Student: How does a small helical binder grip a surface where leucines and valines lie among arginines, a lysine and acidic side chains? That is the problem posed by this site on a helicase HerA barrel domain-containing protein from Candidatus Tectomicrobia.

The target is: MEETEIGEVIGSSNTEFIAESSLLHNPPPFGSFIKVDGREPIYAVVINAYTHSLEPNRLAIAYHRSEQELRDEQPQIFELLKTKFEAVIIGHEQDGTIRHRLPPQPPRLHSFVHTCSPIEVRRLTSQLRFFRFLLAVEKAPRDELIAGVIRAAYTVRDGERSFLVHAGKELVRLIGDDYEMLSSILHRIQD

The starting 64-residue minibinder is: MDSIFDLLLEIYEDLLKEIKEIKKKIKGGDEDDKKKLKKLIKMAAIIFIIALEIAREMDEEDED

The predicted pose of the binder on its target:
Amino acid sequence: MEETEIGEVIGSSNTEFIAESSLLHNPPPFGSFIKVDGREPIYAVVINAYTHSLEPNRLAIAYHRSEQELRDEQPQIFELLKTKFEAVIIGHEQDGTIRHRLPPQPPRLHSFVHTCSPIEVRRLTSQLRFFRFLLAVEKAPRDELIAGVIRAAYTVRDGERSFLVHAGKELVRLIGDDYEMLSSILHRIQD
Amino acid sequence: MDSIFDLLLEIYEDLLKEIKEIKKKIKGGDEDDKKKLKKLIKMAAIIFIIALEIAREMDEEDED
Repeated sequence: MEETEIGEVIGSSNTEFIAESSLLHNPPPFGSFIKVDGREPIYAVVINAYTHSLEPNRLAIAYHRSEQELRDEQPQIFELLKTKFEAVIIGHEQDGTIRHRLPPQPPRLHSFVHTCSPIEVRRLTSQLRFFRFLLAVEKAPRDELIAGVIRAAYTVRDGERSFLVHAGKELVRLIGDDYEMLSSILHRIQD
Repeated sequence: MDSIFDLLLEIYEDLLKEIKEIKKKIKGGDEDDKKKLKKLIKMAAIIFIIALEIAREMDEEDED
């Protein structure tokens, strides 16, 4: 069973990490479930991605050429570009069980990052208390993030409506009477 | 239509089931169960309000 390697950790803390994507312009999608390899994997959700140049003065130059033309004529330009993605940590393995709490140590630099398998997503989403970590994110719209995570899990769980009911209940429990936030998340799940 | 309205009603019904179950336990006077009941009722009320707002939006959409 192959897991898809999608990146390498280049910066980390107990709450989040940054990874370099294995593929230029093709990082894991916003809101997707990922893990950092190890004996006890660290689980996370993608919250941002961007592409930049390794050179000082870091913005790319406009060449006024198609991507294909540039790859044919000046392929070295693409060697300087890197795509990075950021993820919020939602839990980790401990003694064969997923714990929805921060790991005792940050992800180690240069650890490999993989997509979570459908089985791992089902395990991760059997309890939804990790939504509290998503609600703490400041770098991304929380309603889009949480709705996207729910849609991704719903798809992996083959459209189980009981999952949507469980998610809605957890959102009400965590958010309380913030009507606007709840309504926004719930509407975006339908999208 | 399997709309968000249908999902909200399913959530509401599930909360009502939990409320019924906890009410059976409260006859024993457990203070933790009374706190849980209050929380469930508040959650159900929030879901009901959102469902009403969604129902109003659906009526406004249809011009026929």

Tutor: All structures and binding outcomes here are predictions, with no measured affinities behind them. The site spans target residues 161 to 190, so every lower number belongs to the binder, which meets it with two helices.

Student: The starting design is the current lead. What does E10K/E18Q do to it?

Tutor: On helix 1, E10 forms a salt bridge with target R161, and E18 with K169. The mutant scores far below the lead and has no reliable placement. Reversing one charge and erasing another probably spoils the match to these basic residues.

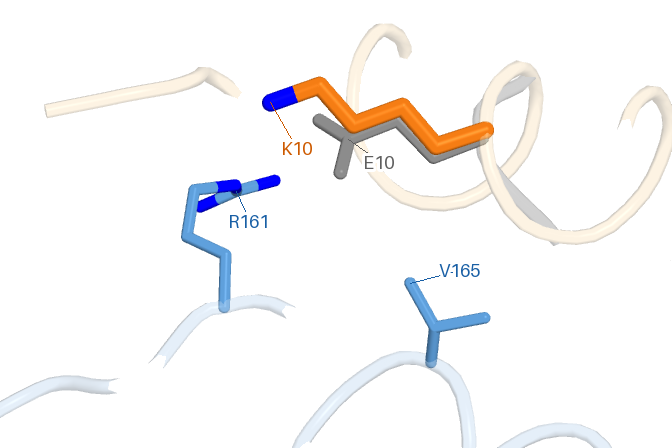
E10K overlaid on the earlier pose near target R161 and V165, with the old side chain gray, the new one orange and target residues blue. Here and below, any dashes link polar atoms that lie close in one sampled model; only those that persist from model to model count as bonds in the text.

Student: And D14S/I46T?

Tutor: D14 touches V165 and pairs with K169, while I46 on helix 2 rests against V172, G176 and D177. This pair is predicted to boost binding and becomes the current lead. S14 hydrogen-bonds to K169, and T46 meets V172 and Y179. A smaller, more polar side chain may fit better beside the target's loop, though either substitution could be responsible.

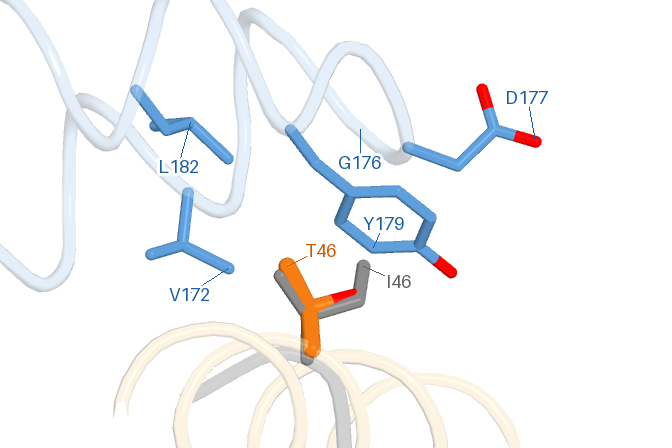
I46T with target V172, G176, D177, Y179 and L182.

Student: How does L7F/S14L fare?

Tutor: L7 lies against L164 and Q190, and S14 bonds to K169. The result is a large predicted loss, with no dependable docking. Leucine cannot keep that hydrogen bond, and phenylalanine may fit poorly.

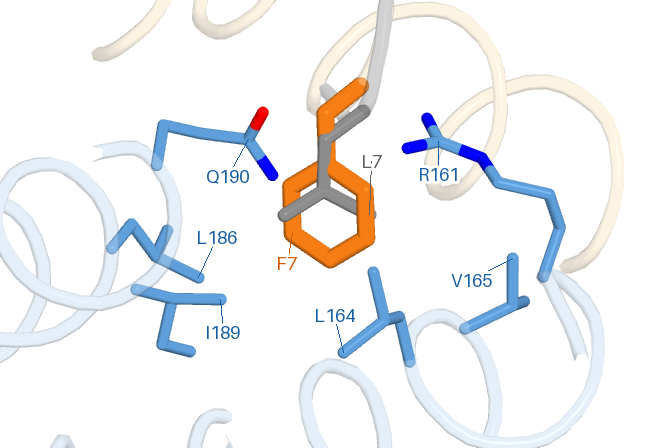
L7F overlaid on the earlier pose near target L164, L186, I189 and Q190.

Student: What about I11K/I54L?

Tutor: I11 covers V165 and G168, and I54 touches H187. The mutant ranks far lower, and its position is uncertain. Burying a charge on a nonpolar patch is the likelier cause, although I54L may contribute.

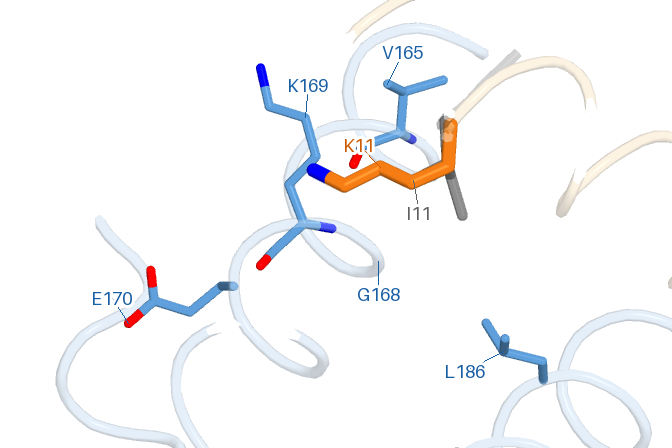
I11K overlaid on the earlier pose near target V165, G168 and K169.

Student: And L8K/E18L?

Tutor: L8 only grazes L186, while E18 pairs with K169. Together the substitutions are predicted to be very harmful, and no clear binding mode emerges. Losing the salt bridge and adding positive charge near a basic surface could both matter.

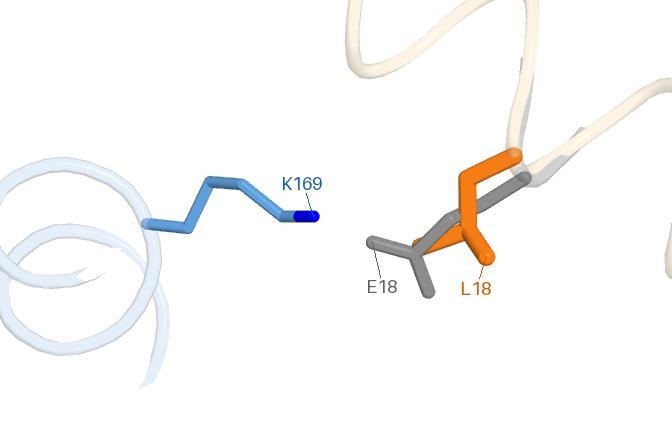
E18L overlaid on the earlier pose beside target K169.

Student: What happens with L7Y/E53R?

Tutor: L7 contacts L164 and Q190, whereas E53 has no consistent partner. This is a predicted gain, and both substitutions join the current lead. Y7 nestles against L164, L186 and I189 and hydrogen-bonds to the L164 backbone. R53 lies on Y179 and forms a salt bridge with E180, while I11 leaves V165. Each new residue combines packing with a polar bond, which may explain the gain. The phenylalanine tried earlier lacks tyrosine's hydroxyl.

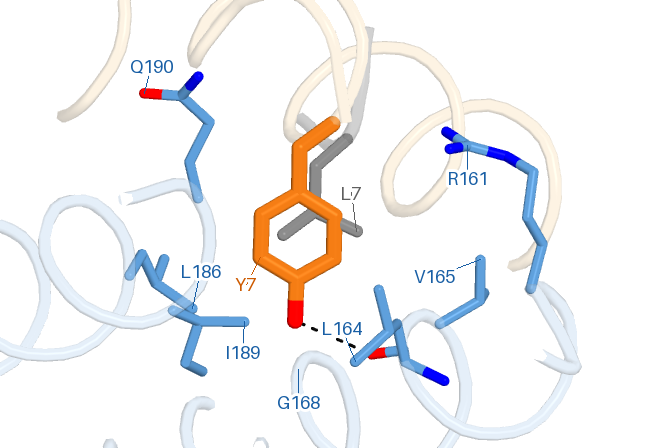
L7Y among target L164, L186, I189 and Q190.

Student: How about T46I/R53Y?

Tutor: T46 touches V172 and Y179, and R53 engages Y179 and E180. The pair is predicted to diminish binding sharply. The binder shifts, leaving I46 without a stable contact and Y53 against R161. Losing the E180 bridge may remove a restraint on helix 2.

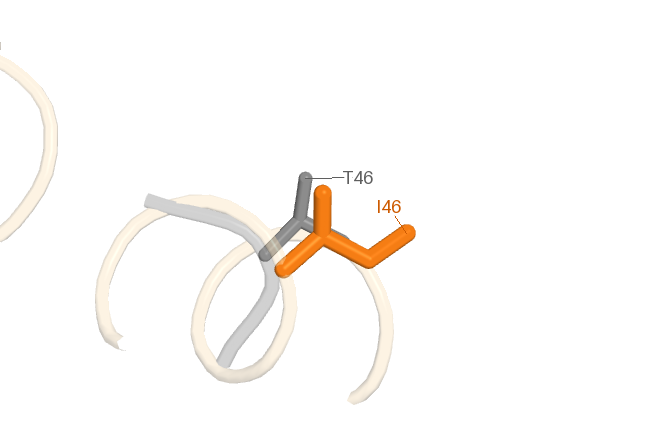
T46I with the old binder overlaid on the new pose and no target residue near enough to draw.

Student: And E18D/I50L?

Tutor: E18 pairs with K169, and I50 sits against L182 and S183. This mutant ranks higher and takes over as the current lead. D18 keeps the salt bridge, L50 contacts Y179 and S183, and binder K39 gains a hydrogen bond to the R173 backbone. Both substitutions keep the chemistry while altering shape, so a finer fit is plausible, but the contacts do not show which matters.

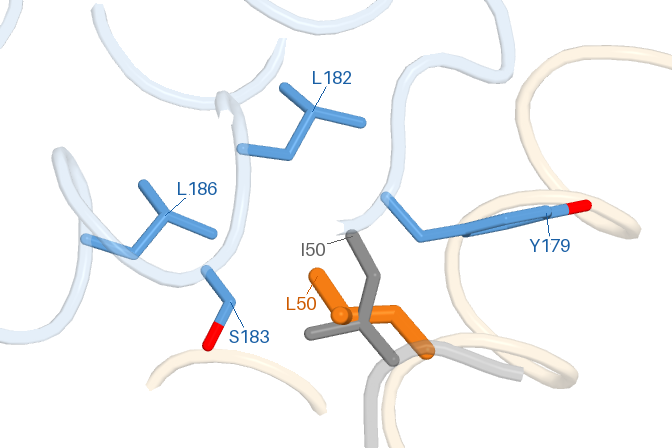
I50L with target Y179, L182, S183 and L186.

Student: What does D6L/D18N do?

Tutor: D6 just brushes R161, and D18 bridges to K169. The mutant scores far below the lead and cannot be placed with confidence. Asparagine is close to aspartate in shape, which suggests that lost negative charge, at either position, is the trouble.

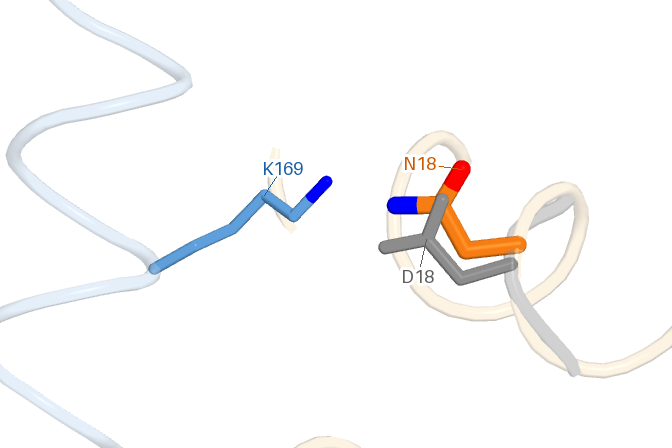
D18N overlaid on the earlier pose beside target K169.

Student: And S14Y/I49R?

Tutor: S14 hydrogen-bonds to K169, and I49 leans on Y179. A large predicted loss follows. Y14 touches V165 instead of K169, while R49 stays on Y179. Elsewhere Y7 gains a bond to the G168 backbone but leaves Q190, and I54 leaves H187. The larger side chains may push the binder into a poorer seating.

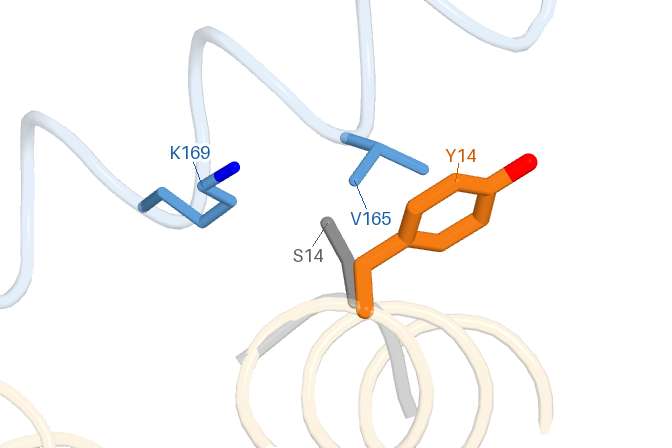
S14Y with target V165 and K169.

Student: How does M43Q/L50Y compare?

Tutor: M43 covers V172 and R173, and L50 meets Y179 and S183. The mutant ranks lower. Q43 keeps the same neighbours, and Y50 touches L182, S183 and L186, with hydrogen bonds to S183 and H187. However, K39 loses R173 and R53 loses its E180 bridge, which apparently outweighs the new bonds.

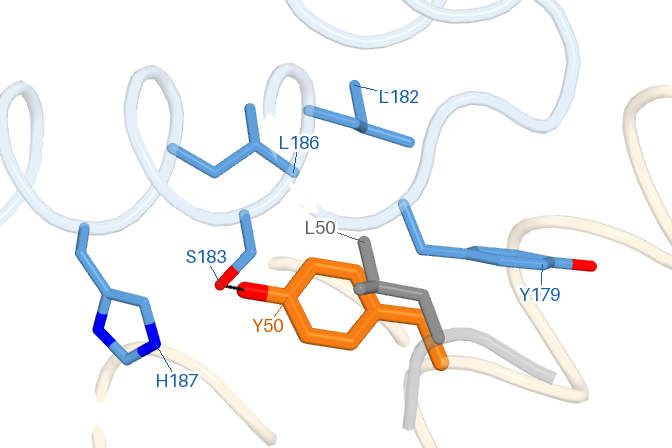
L50Y with target Y179, L182, S183, L186 and H187.

Student: What about I11W/K39E?

Tutor: I11 sits over G168, and K39 lies along R173, bonding to its backbone. These substitutions are predicted to be strongly harmful. W11 spreads across V165, G168, V172 and L186, but Y7 loses its bond to L164. E39 still touches R173, without the hydrogen bond. Tryptophan may crowd Y7, and a carboxylate cannot donate a hydrogen bond as lysine does.

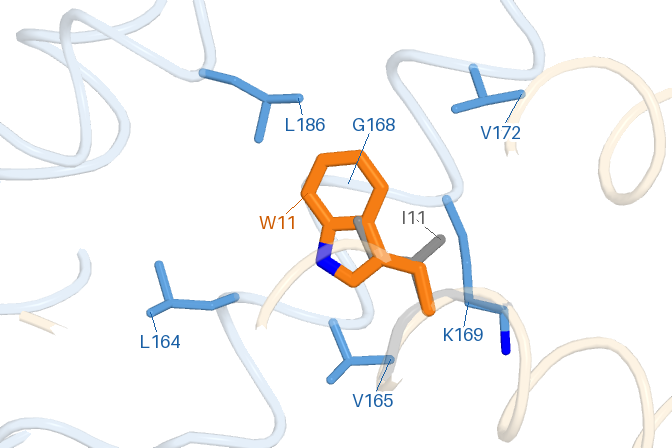
I11W among target V165, G168, V172 and L186.

Student: And Y7N/E10R?

Tutor: Y7 bonds to L164 and also contacts L186, I189 and Q190, while E10 pairs with R161. The mutant ranks far lower, with no settled arrangement. Asparagine is probably too short to replace the ring, and R10 would face a like charge.

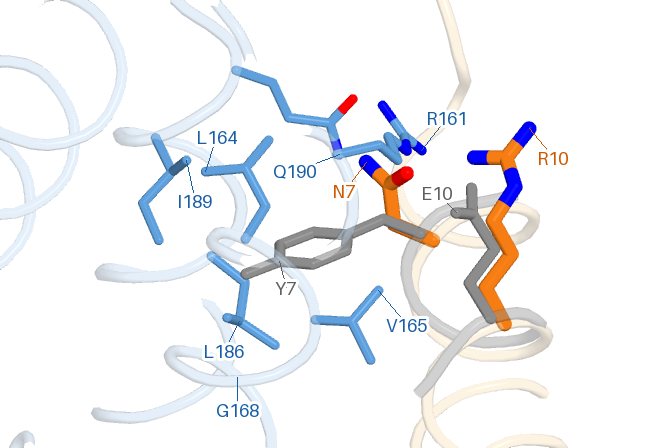
Y7N/E10R overlaid on the earlier pose near target R161, L164, L186 and I189.

Student: What happens with L15A/L50F?

Tutor: L15 rests against K169, and L50 against Y179 and S183. This pair is predicted to diminish binding greatly. A15 hardly reaches K169. F50 adds L182 and L186, yet K39 again loses R173 and R53 its E180 bridge. The parallel with Y50 suggests that a ring here displaces helix 2, and trimming L15 may add to the cost.

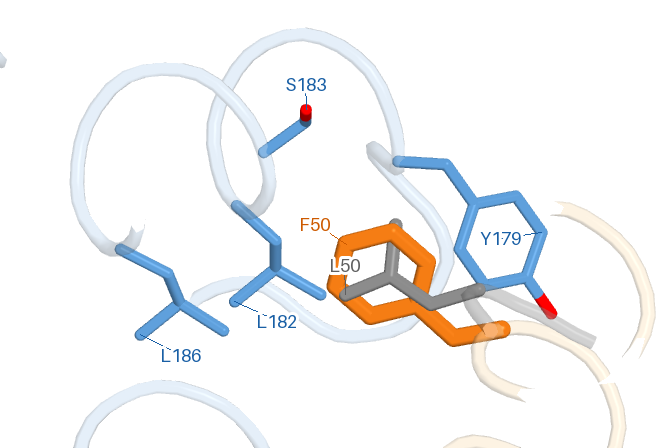
L50F with target Y179, L182, S183 and L186.

Student: And Y7Q/I11R?

Tutor: Y7 occupies the patch around L164 and L186, and I11 covers G168. The mutant scores far below the lead and lacks a trustworthy pose. Polar and charged side chains probably make poor partners for this largely nonpolar stretch.

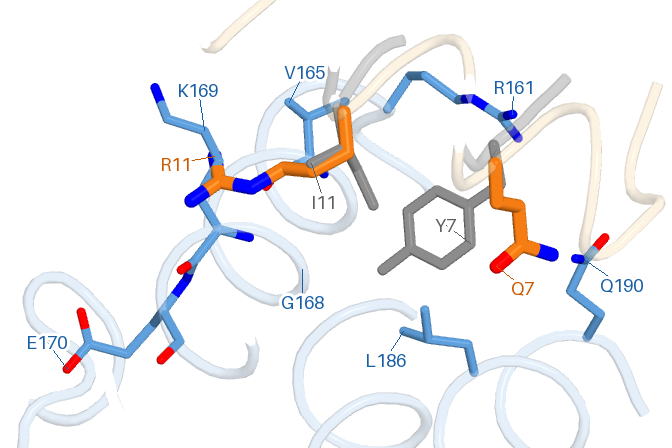
Y7Q/I11R overlaid on the earlier pose near target V165, G168, K169 and L186.

Student: Which design comes out best overall?

Tutor: The one carrying L7Y/D14S/E18D/I46T/I50L/E53R, which ranks far higher than the start and has a confidently predicted interface.

Its sequence is: MDSIFDYLLEIYESLLKDIKEIKKKIKGGDEDDKKKLKKLIKMAATIFILALRIAREMDEEDED

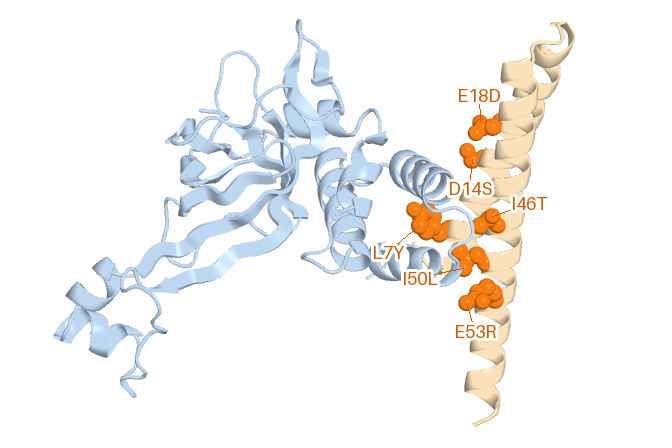
The final complex, with the target pale blue, the binder pale orange and side chains that differ from the start as orange spheres.

Student: So what does this target want from a binder?

Tutor: The substitutions all come in pairs, so individual preferences are inferences. On helix 1, the predictions favor tyrosine at 7 to cover target L164, L186 and I189 and bond to the backbone, with isoleucine at 11 over G168. They favor acids at 10 and 18 facing R161 and K169, with a small polar S14 and a nonpolar L15 alongside K169.

On helix 2, they favor K39 at the R173 backbone, threonine at 46, leucine at 50 and an arginine at 53 that reaches Y179 and E180. Binder I4, M43, I47, I49 and I54 supply the surrounding nonpolar contact.

They disfavor removing the helix 1 acids, putting a charge at 11, and placing bulky rings at 11, 14 or 50, where new contacts come with the loss of existing polar bonds.